# Mutating a minibinder against an Rrf2 family regulator

The target was an Rrf2 family transcriptional regulator from an Actinomycetota bacterium.

Target sequence: MTYPLGVWQAMLACAYIADKARVGDEDFISTARLAADLGLPTPSAAALLRRLTAAGLIDTREGARGGVRLAREPGAITLDDIVGAMQQARPLFATDHRIEVSGPTPARRQKQLRAALGSAEEALHEALREVTLADLAT

Starting minibinder sequence: MKFDESKLEYESDDYFLFKAEGGVYALIDMDLSGKDKGVYVYIYKDDKLYEINLLDKNPEEILEEIKDEISLSKSYKDIIDYFMKKAQ

Folding the sequences together gives this model.
Amino acid sequence: MTYPLGVWQAMLACAYIADKARVGDEDFISTARLAADLGLPTPSAAALLRRLTAAGLIDTREGARGGVRLAREPGAITLDDIVGAMQQARPLFATDHRIEVSGPTPARRQKQLRAALGSAEEALHEALREVTLADLAT
Amino acid sequence: MKFDESKLEYESDDYFLFKAEGGVYALIDMDLSGKDKGVYVYIYKDDKLYEINLLDKNPEEILEEIKDEISLSKSYKDIIDYFMKKAQ
């Protein structure tokens, strides 16, 4: 079990955009510049930026002065928002393996295991909700 | 430019990144859920990004086909050629 590399790259991209908005005078950052500065293949940057745009975390603009910017204040964007943009509704733990069981004890055990994994996943999301892009920029 | 010399740089269940000679990249990003569900193909060549979106295709069916191709030890060129043939 691993989180996709895309979540890490999306967090780096969002932090990069937040830093450029804080220290620079640019409204929009070109996709090519973002990819180059982060050492990402241009297609990888385009794909993660599409997902971030679809989630409402960044804005895009076409044209020579176009690119990307944050759609919300850095203090309103959590790391869990970025996880949600990249993973959407996919759970961290795949528990859809169906086992045919007889009797109440094996069924109760499977329910308890799913509850434990669900609780662990919620704790992960809660921890990431407590960290914003503004927290990373100091 | 020839994808028959490409190699897989990264793979997950629904994300395939290929690199070829001359700084060419191809990426297949499969969005399996949400309002933007579909297959998104990105080609980077000659300092240009080309986007080929197969939004009318079922990504679960295409993902299953790609997994079968990989399971049979076929060239990743065949996967790229499959998408290039499907694109407009």

All structures and binding effects described here were inferred by computation, and none was measured.

## The face of strands 3 and 4

Following the binder mutations D13→N, L27→R and D29→W, the target was predicted to be bound far worse than by the reference, meaning the best design so far and initially the starting one. D13 had no steady contact, L27 lay against target P43, and D29 touched target A47 and formed salt bridges with target R50 and R51. The variant could not be placed reliably on the target. Removing an acid and adding a base near two arginines may have been unfavorable, as may the bulk of tryptophan.

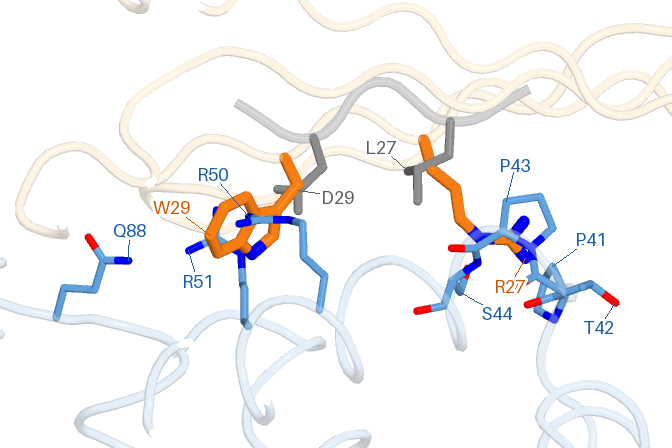
D29→W and L27→R are laid onto the reference pose near target P43, R50 and R51, with old side chains gray, new ones orange and target residues blue. Each close-up shows one of several predicted models, with close polar atoms joined by dashes; the description keeps to bonds found in a majority of the models.

The D29→A, G34→Y, Y44→W variant showed much poorer predicted binding. Binder Y44 had rested on target T42 and P43, while G34 only grazed target Q88. No dependable binding geometry emerged, but alanine could not have kept the salt bridges of D29, and either new ring might have caused crowding.

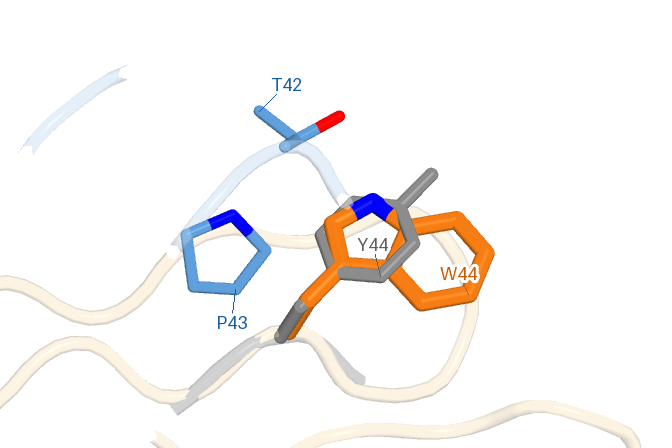
Y44→W is shown with target T42 and P43.

When D31→S, G34→Y and Y40→Q were modeled, the complex was destabilized. Binder D31 had formed a salt bridge with target R50, touched target R51 and hydrogen-bonded to target Q88, and Y40 had also leaned on target R50. Two partners of one arginine thus changed together, although the variant's position was too uncertain to reveal the consequences.

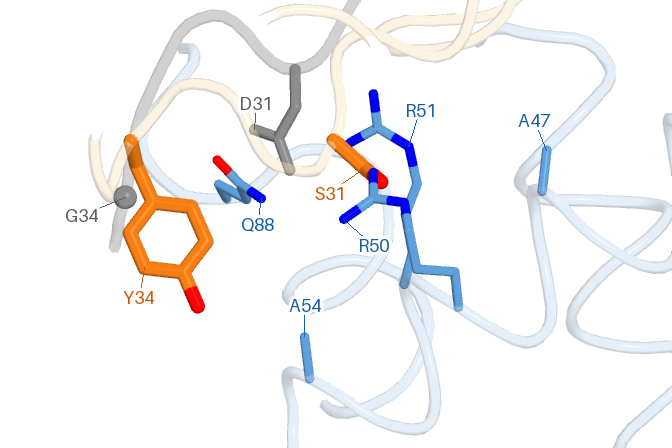
D31→S and G34→Y are superimposed on the reference pose beside target R50, R51 and Q88.

The combination of D13→S, D14→N and Y42→R was predicted to reduce affinity sharply compared with the reference. Binder D14 had paired with target R90, and the ring of Y42 had covered target P43, A46 and A47. The new contacts could not be established. Asparagine lacks the charge for a salt bridge, and arginine was probably a poor match for that small nonpolar patch.

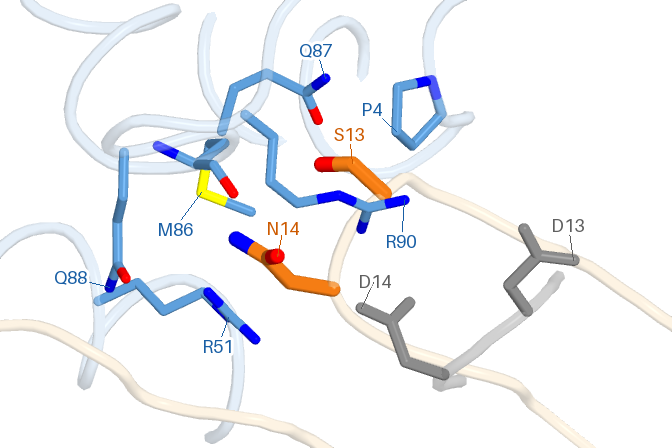
D14→N and D13→S appear on the reference pose with target R51, Q88 and R90.

Together, Y10→R, D29→S and Y42→R were expected to weaken the complex greatly. Binder Y10 had only brushed target P4 and L5, whereas D29 and Y42 had both engaged the target helix carrying A47. The variant found no well-defined placement, perhaps because it became more positive opposite a surface already rich in arginine.

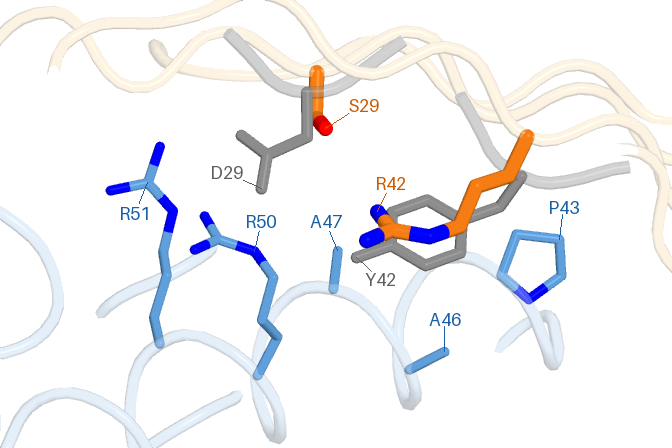
Y42→R and D29→S are overlaid on the reference pose near target P43, A46, A47, R50 and R51.

## Strands 2 and 3 and the adjoining loop

The predicted effect of Y25→S, Y76→F and A87→L on binding was essentially nil, and the reference was retained. Binder Y25 had contacted target P41 and P43, and serine kept only the contact with P43. Positions 76 and 87, in the binder's second helix, had no steady contact before or after. The ring at position 25 therefore appeared dispensable.

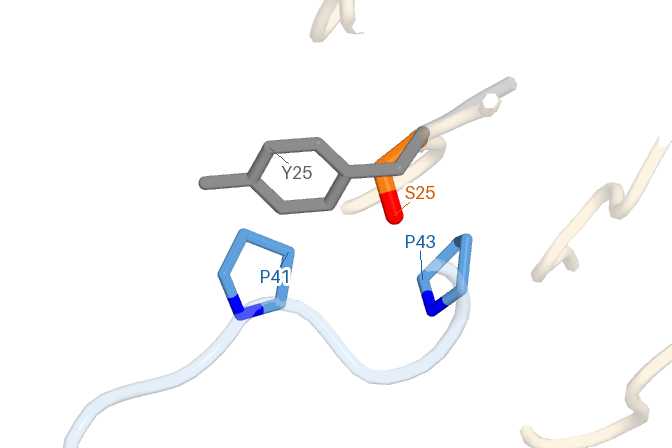
Y25→S is shown beside target P41 and P43.

Following Y15→Q, K35→Y and Y40→A, the target was predicted to be bound much less well than by the reference. Binder Y15 had hydrogen-bonded to target S44, while K35 had no lasting partner. The modeled arrangement was unreliable, but alanine was presumably too short to replace the Y40 ring against target R50.

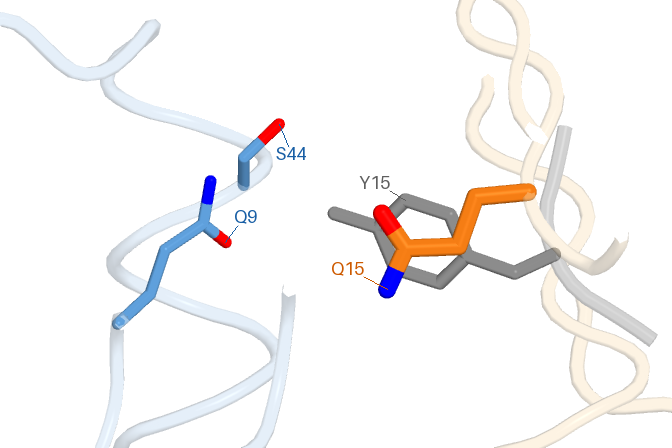
Y15→Q is shown with target Q9 and S44.

The S33→D, G34→K, Y40→M variant showed far poorer computed binding. Binder S33 had made a hydrogen bond to target Q88, with G34 close by. No trustworthy complex was obtained. Replacing glycine may have restricted the loop, and methionine, although hydrophobic, lacks the flat face that tyrosine can offer an arginine.

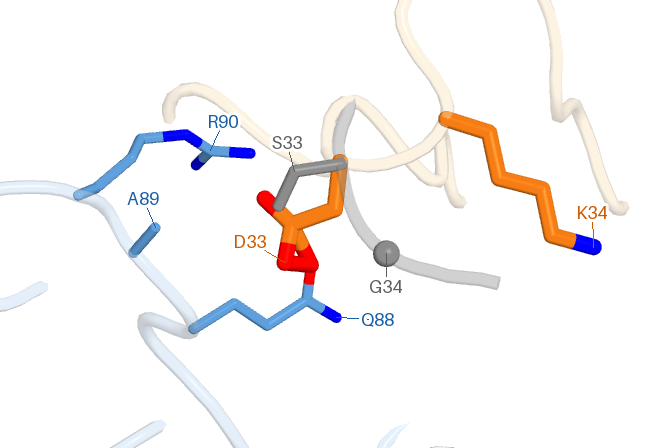
S33→D and G34→K are shown near target Q88, A89 and R90.

When Y10→F, Y15→S and Y40→Q were modeled, the complex was strongly destabilized. Position 10 lost only a hydroxyl, but the other mutations removed the tyrosines that had met target S44 and R50. Those seemed the likelier causes, though the variant's own contacts remained undetermined.

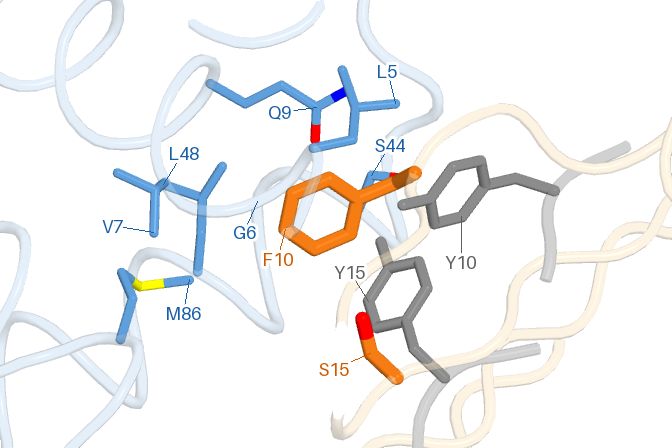
Y10→F and Y15→S are laid onto the reference pose near target L5, Q9, S44 and L48.

The combination of Y25→S, L27→S and D31→S was predicted to enhance affinity greatly, and this variant became the reference. All three positions lay on binder strand 3. S27 kept leucine's contact with target P43 and added a hydrogen bond to that proline's backbone. S25 only grazed target P43, and S31 exchanged the interactions of aspartate for glancing contact with target R50 and Q88.

Elsewhere, binder D13 gained a salt bridge with target R90, and D14 gained one with target R51 and a hydrogen bond to target Q88, while L49 left target P43. Smaller side chains may have let the sheet settle differently against the target helix. The S27 hydrogen bond was a plausible contributor, but no variant tested that mutation alone.

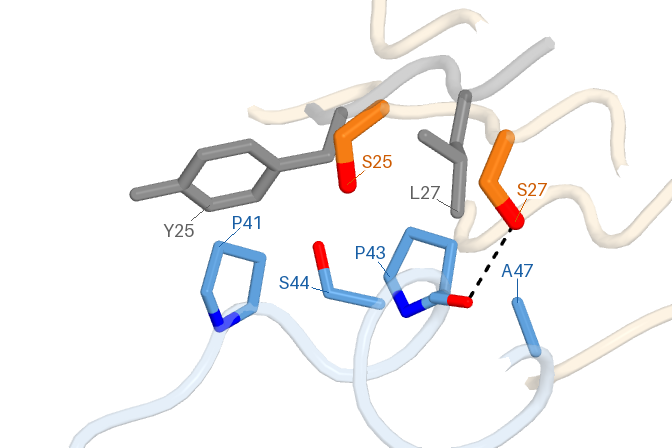
L27→S and Y25→S are shown with target P41, P43, S44 and A47.

## Around the target's N terminus and helix

Together, Y15→M, D36→E and Y40→D were expected to weaken the complex severely. In the new reference, binder Y15 hydrogen-bonded to target S44 and touched target A47, D36 paired with target R50 and touched target A54, and Y40 still supported target R50. The variant had no convincing placement. An additional acid near that arginine apparently could not offset the other changes, including the loss of two rings.

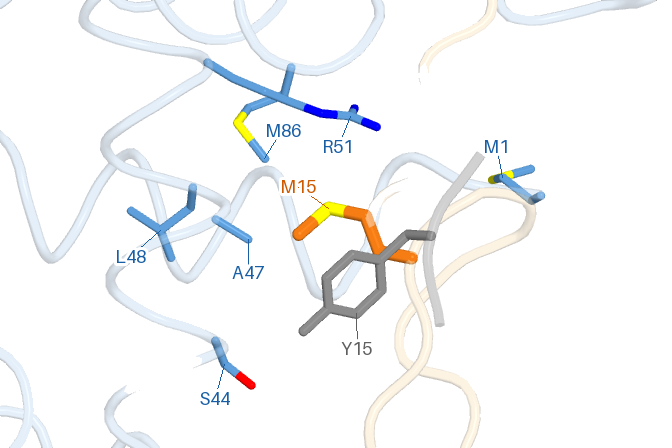
Y15→M is shown among target M1, S44, A47, L48 and R51.

The predicted effect of M30→K, Y44→K and D47→G was a large reduction in binding. The backbone of binder M30 had hydrogen-bonded to target Q88, whereas K30 merely skimmed target R51 and Q88. K44 kept the contact with target P43 but lost target T42, and binder position 47 had no steady contact in either form. Binder D29 and D36 also stopped packing against target R51 and A54, respectively. Each mutation made the binder more positive, which may have been unfavorable near the target's arginines.

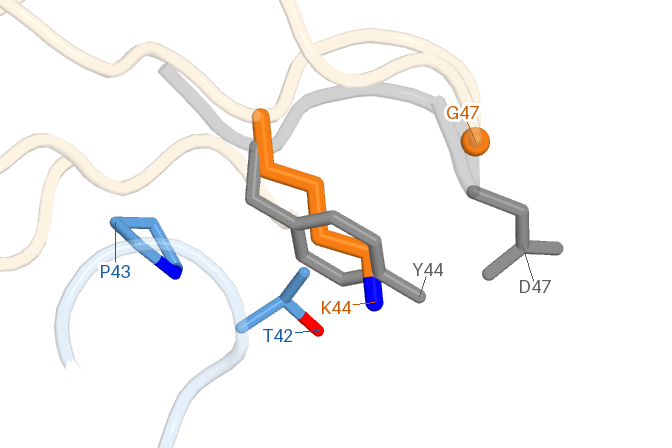
Y44→K and D47→G are shown with target T42 and P43.

Following Y10→R, L17→V and A26→L, the target was predicted to be bound far more weakly. Binder Y10 had lain against target T2 and hydrogen-bonded to its backbone, while L17 and A26 had made only faint contacts around target P43. Without a reliable structure, a lost grip on the target's N terminus could not be distinguished from a disturbance of the binder's own sheet.

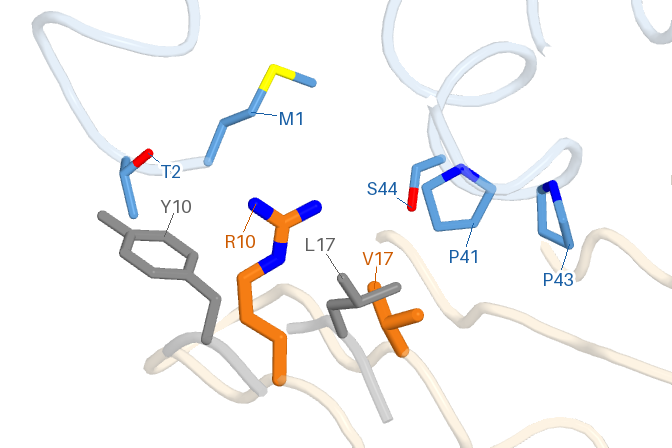
Y10→R and L17→V are shown near target M1, T2, P41, P43 and S44.

The Y15→F, G23→D, I62→K variant showed better predicted binding and was carried forward as the reference. F15 gave up the hydrogen bond to target S44 and nestled against target L5, S44 and A47, a largely nonpolar setting that plausibly suited a ring without a hydroxyl. Binder L17 and S25 settled onto target P41 and P43, respectively, and S31 gained a hydrogen bond to target R50. In exchange, D14 lost its hydrogen bond to target Q88, and D29 and D36 their packing against target R51 and A54. Positions 23 and 62 made no steady contact before or after, so F15 was the likeliest cause, although its effect was not isolated.

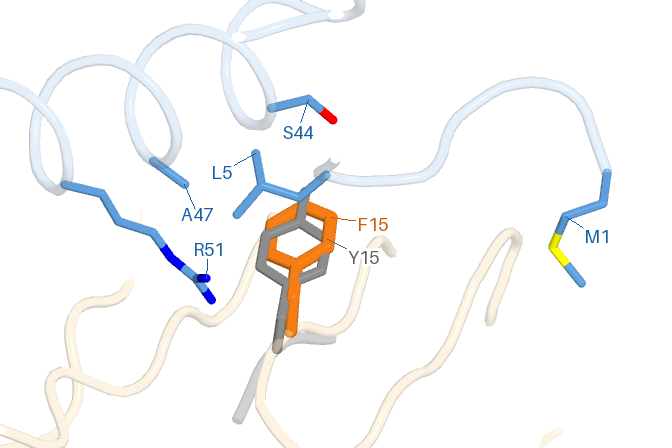
Y15→F is shown with target M1, L5, S44, A47 and R51.

When the reversions F15→Y, S27→L and S31→D were modeled, the complex was greatly destabilized. Y15 held no steady contact. L27 touched target P43, S44 and A47 but lacked serine's hydrogen bond to the backbone, and D31 replaced the hydrogen bond to target R50 with a salt bridge. Peripheral contacts shifted too, with binder Y10 leaving target Y3 and Y44 regaining target P43. Broader leucine packing and a restored salt bridge thus did not ensure a better overall fit.

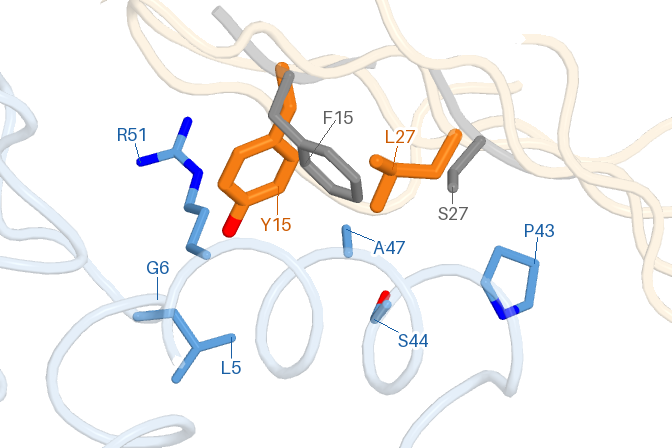
F15→Y and S27→L are shown near target L5, P43, S44 and A47.

## Beside the target's arginines and Q88

The combination of M30→I, S33→A and D68→N was predicted to reduce affinity relative to the reference. I30 preserved the backbone hydrogen bond to target Q88, A33 lost serine's light touch on target Q88 and A89, and position 68 had no steady contact either way. These local changes explained little. Farther away, binder Y10 lost target P4, F15 lost target L5 and S31 lost its hydrogen bond to target R50. Those losses may have outweighed a new backbone hydrogen bond between D14 and target R51 and the return of D36 to target A54.

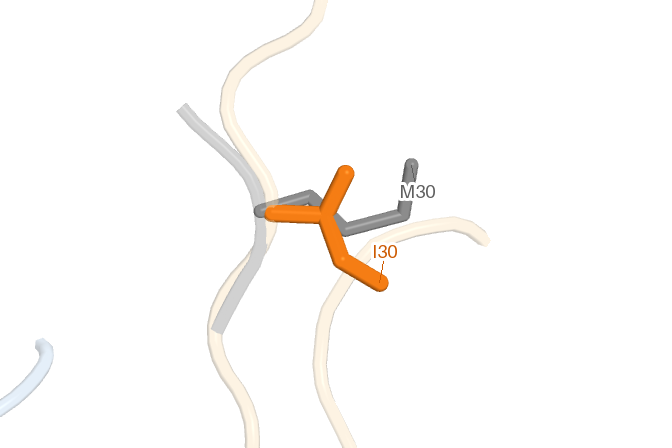
M30→I is shown with no target residue near enough to be drawn.

Together, E9→I, A26→L and S31→N were expected to weaken the complex substantially. I9 lost a marginal contact with target M1, and L26, like alanine, scarcely reached target P43. N31 rested against target R50 without serine's hydrogen bond. Binder F15 again left target L5, while Y44 and L49 gained contacts with target P43 and T42, respectively, suggesting a shift in how the sheet sat.

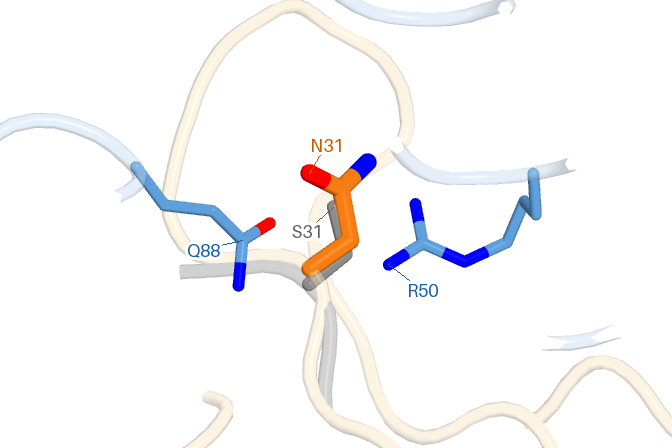
S31→N is shown beside target R50 and Q88.

The predicted effect of D13→H, D14→E and Y44→H was to reduce binding steeply. H13 lost a faint contact with target R90, yet E14 kept the salt bridges to target R51 and R90, and H44 touched target P43 as well as T42. The mutated sites therefore did not account for the result. Binder M30 gained a backbone hydrogen bond to target R50, but Y10 lost target Y3 and P4, and F15 lost target L5, so the cost may have arisen at the target's N terminus.

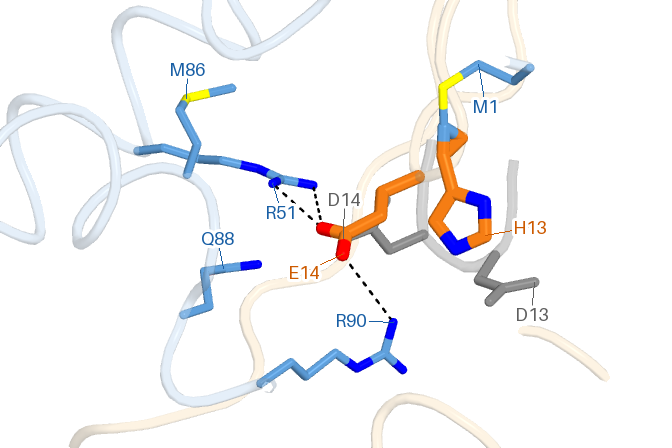
D14→E and D13→H are shown near target R51, Q88 and R90.

## The interface as a whole

The best design carried Y25→S, L27→S and D31→S, followed by Y15→F, G23→D and I62→K. It was predicted to bind far better than the starting design, and its interface was modeled with confidence.

Final minibinder sequence: MKFDESKLEYESDDFFLFKAEGDVSASIDMSLSGKDKGVYVYIYKDDKLYEINLLDKNPEEKLEEIKDEISLSKSYKDIIDYFMKKAQ

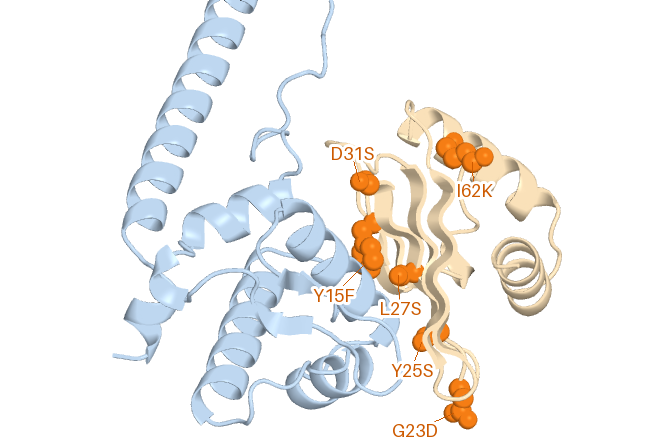
The final complex is shown with the target pale blue, the binder pale orange and the side chains that differ from the start as orange spheres.

Because mutations always came in groups, preferences at single positions remained inferences. The predictions favored small polar side chains on binder strand 3, with S27 bonded to the backbone of target P43, S31 bonded to target R50, and serine sufficient at position 25. Around them they favored aromatic rings: Y10 on the target's N terminus, F15 against target L5, S44 and A47, Y40 and Y42 along the target helix up to R50, and Y44 on target T42. The binder acids D14 and D29 complemented target R50, R51 and R90, while M30 and L32 held target Q88 through backbone hydrogen bonds.

The predictions disfavored every variant that replaced binder D29, Y40, Y42 or Y44, or that put arginine or lysine at a contacting position. Once the serines and F15 were in place, they also disfavored combinations that enlarged binder position 27 or 31 or drew F15 away from target L5.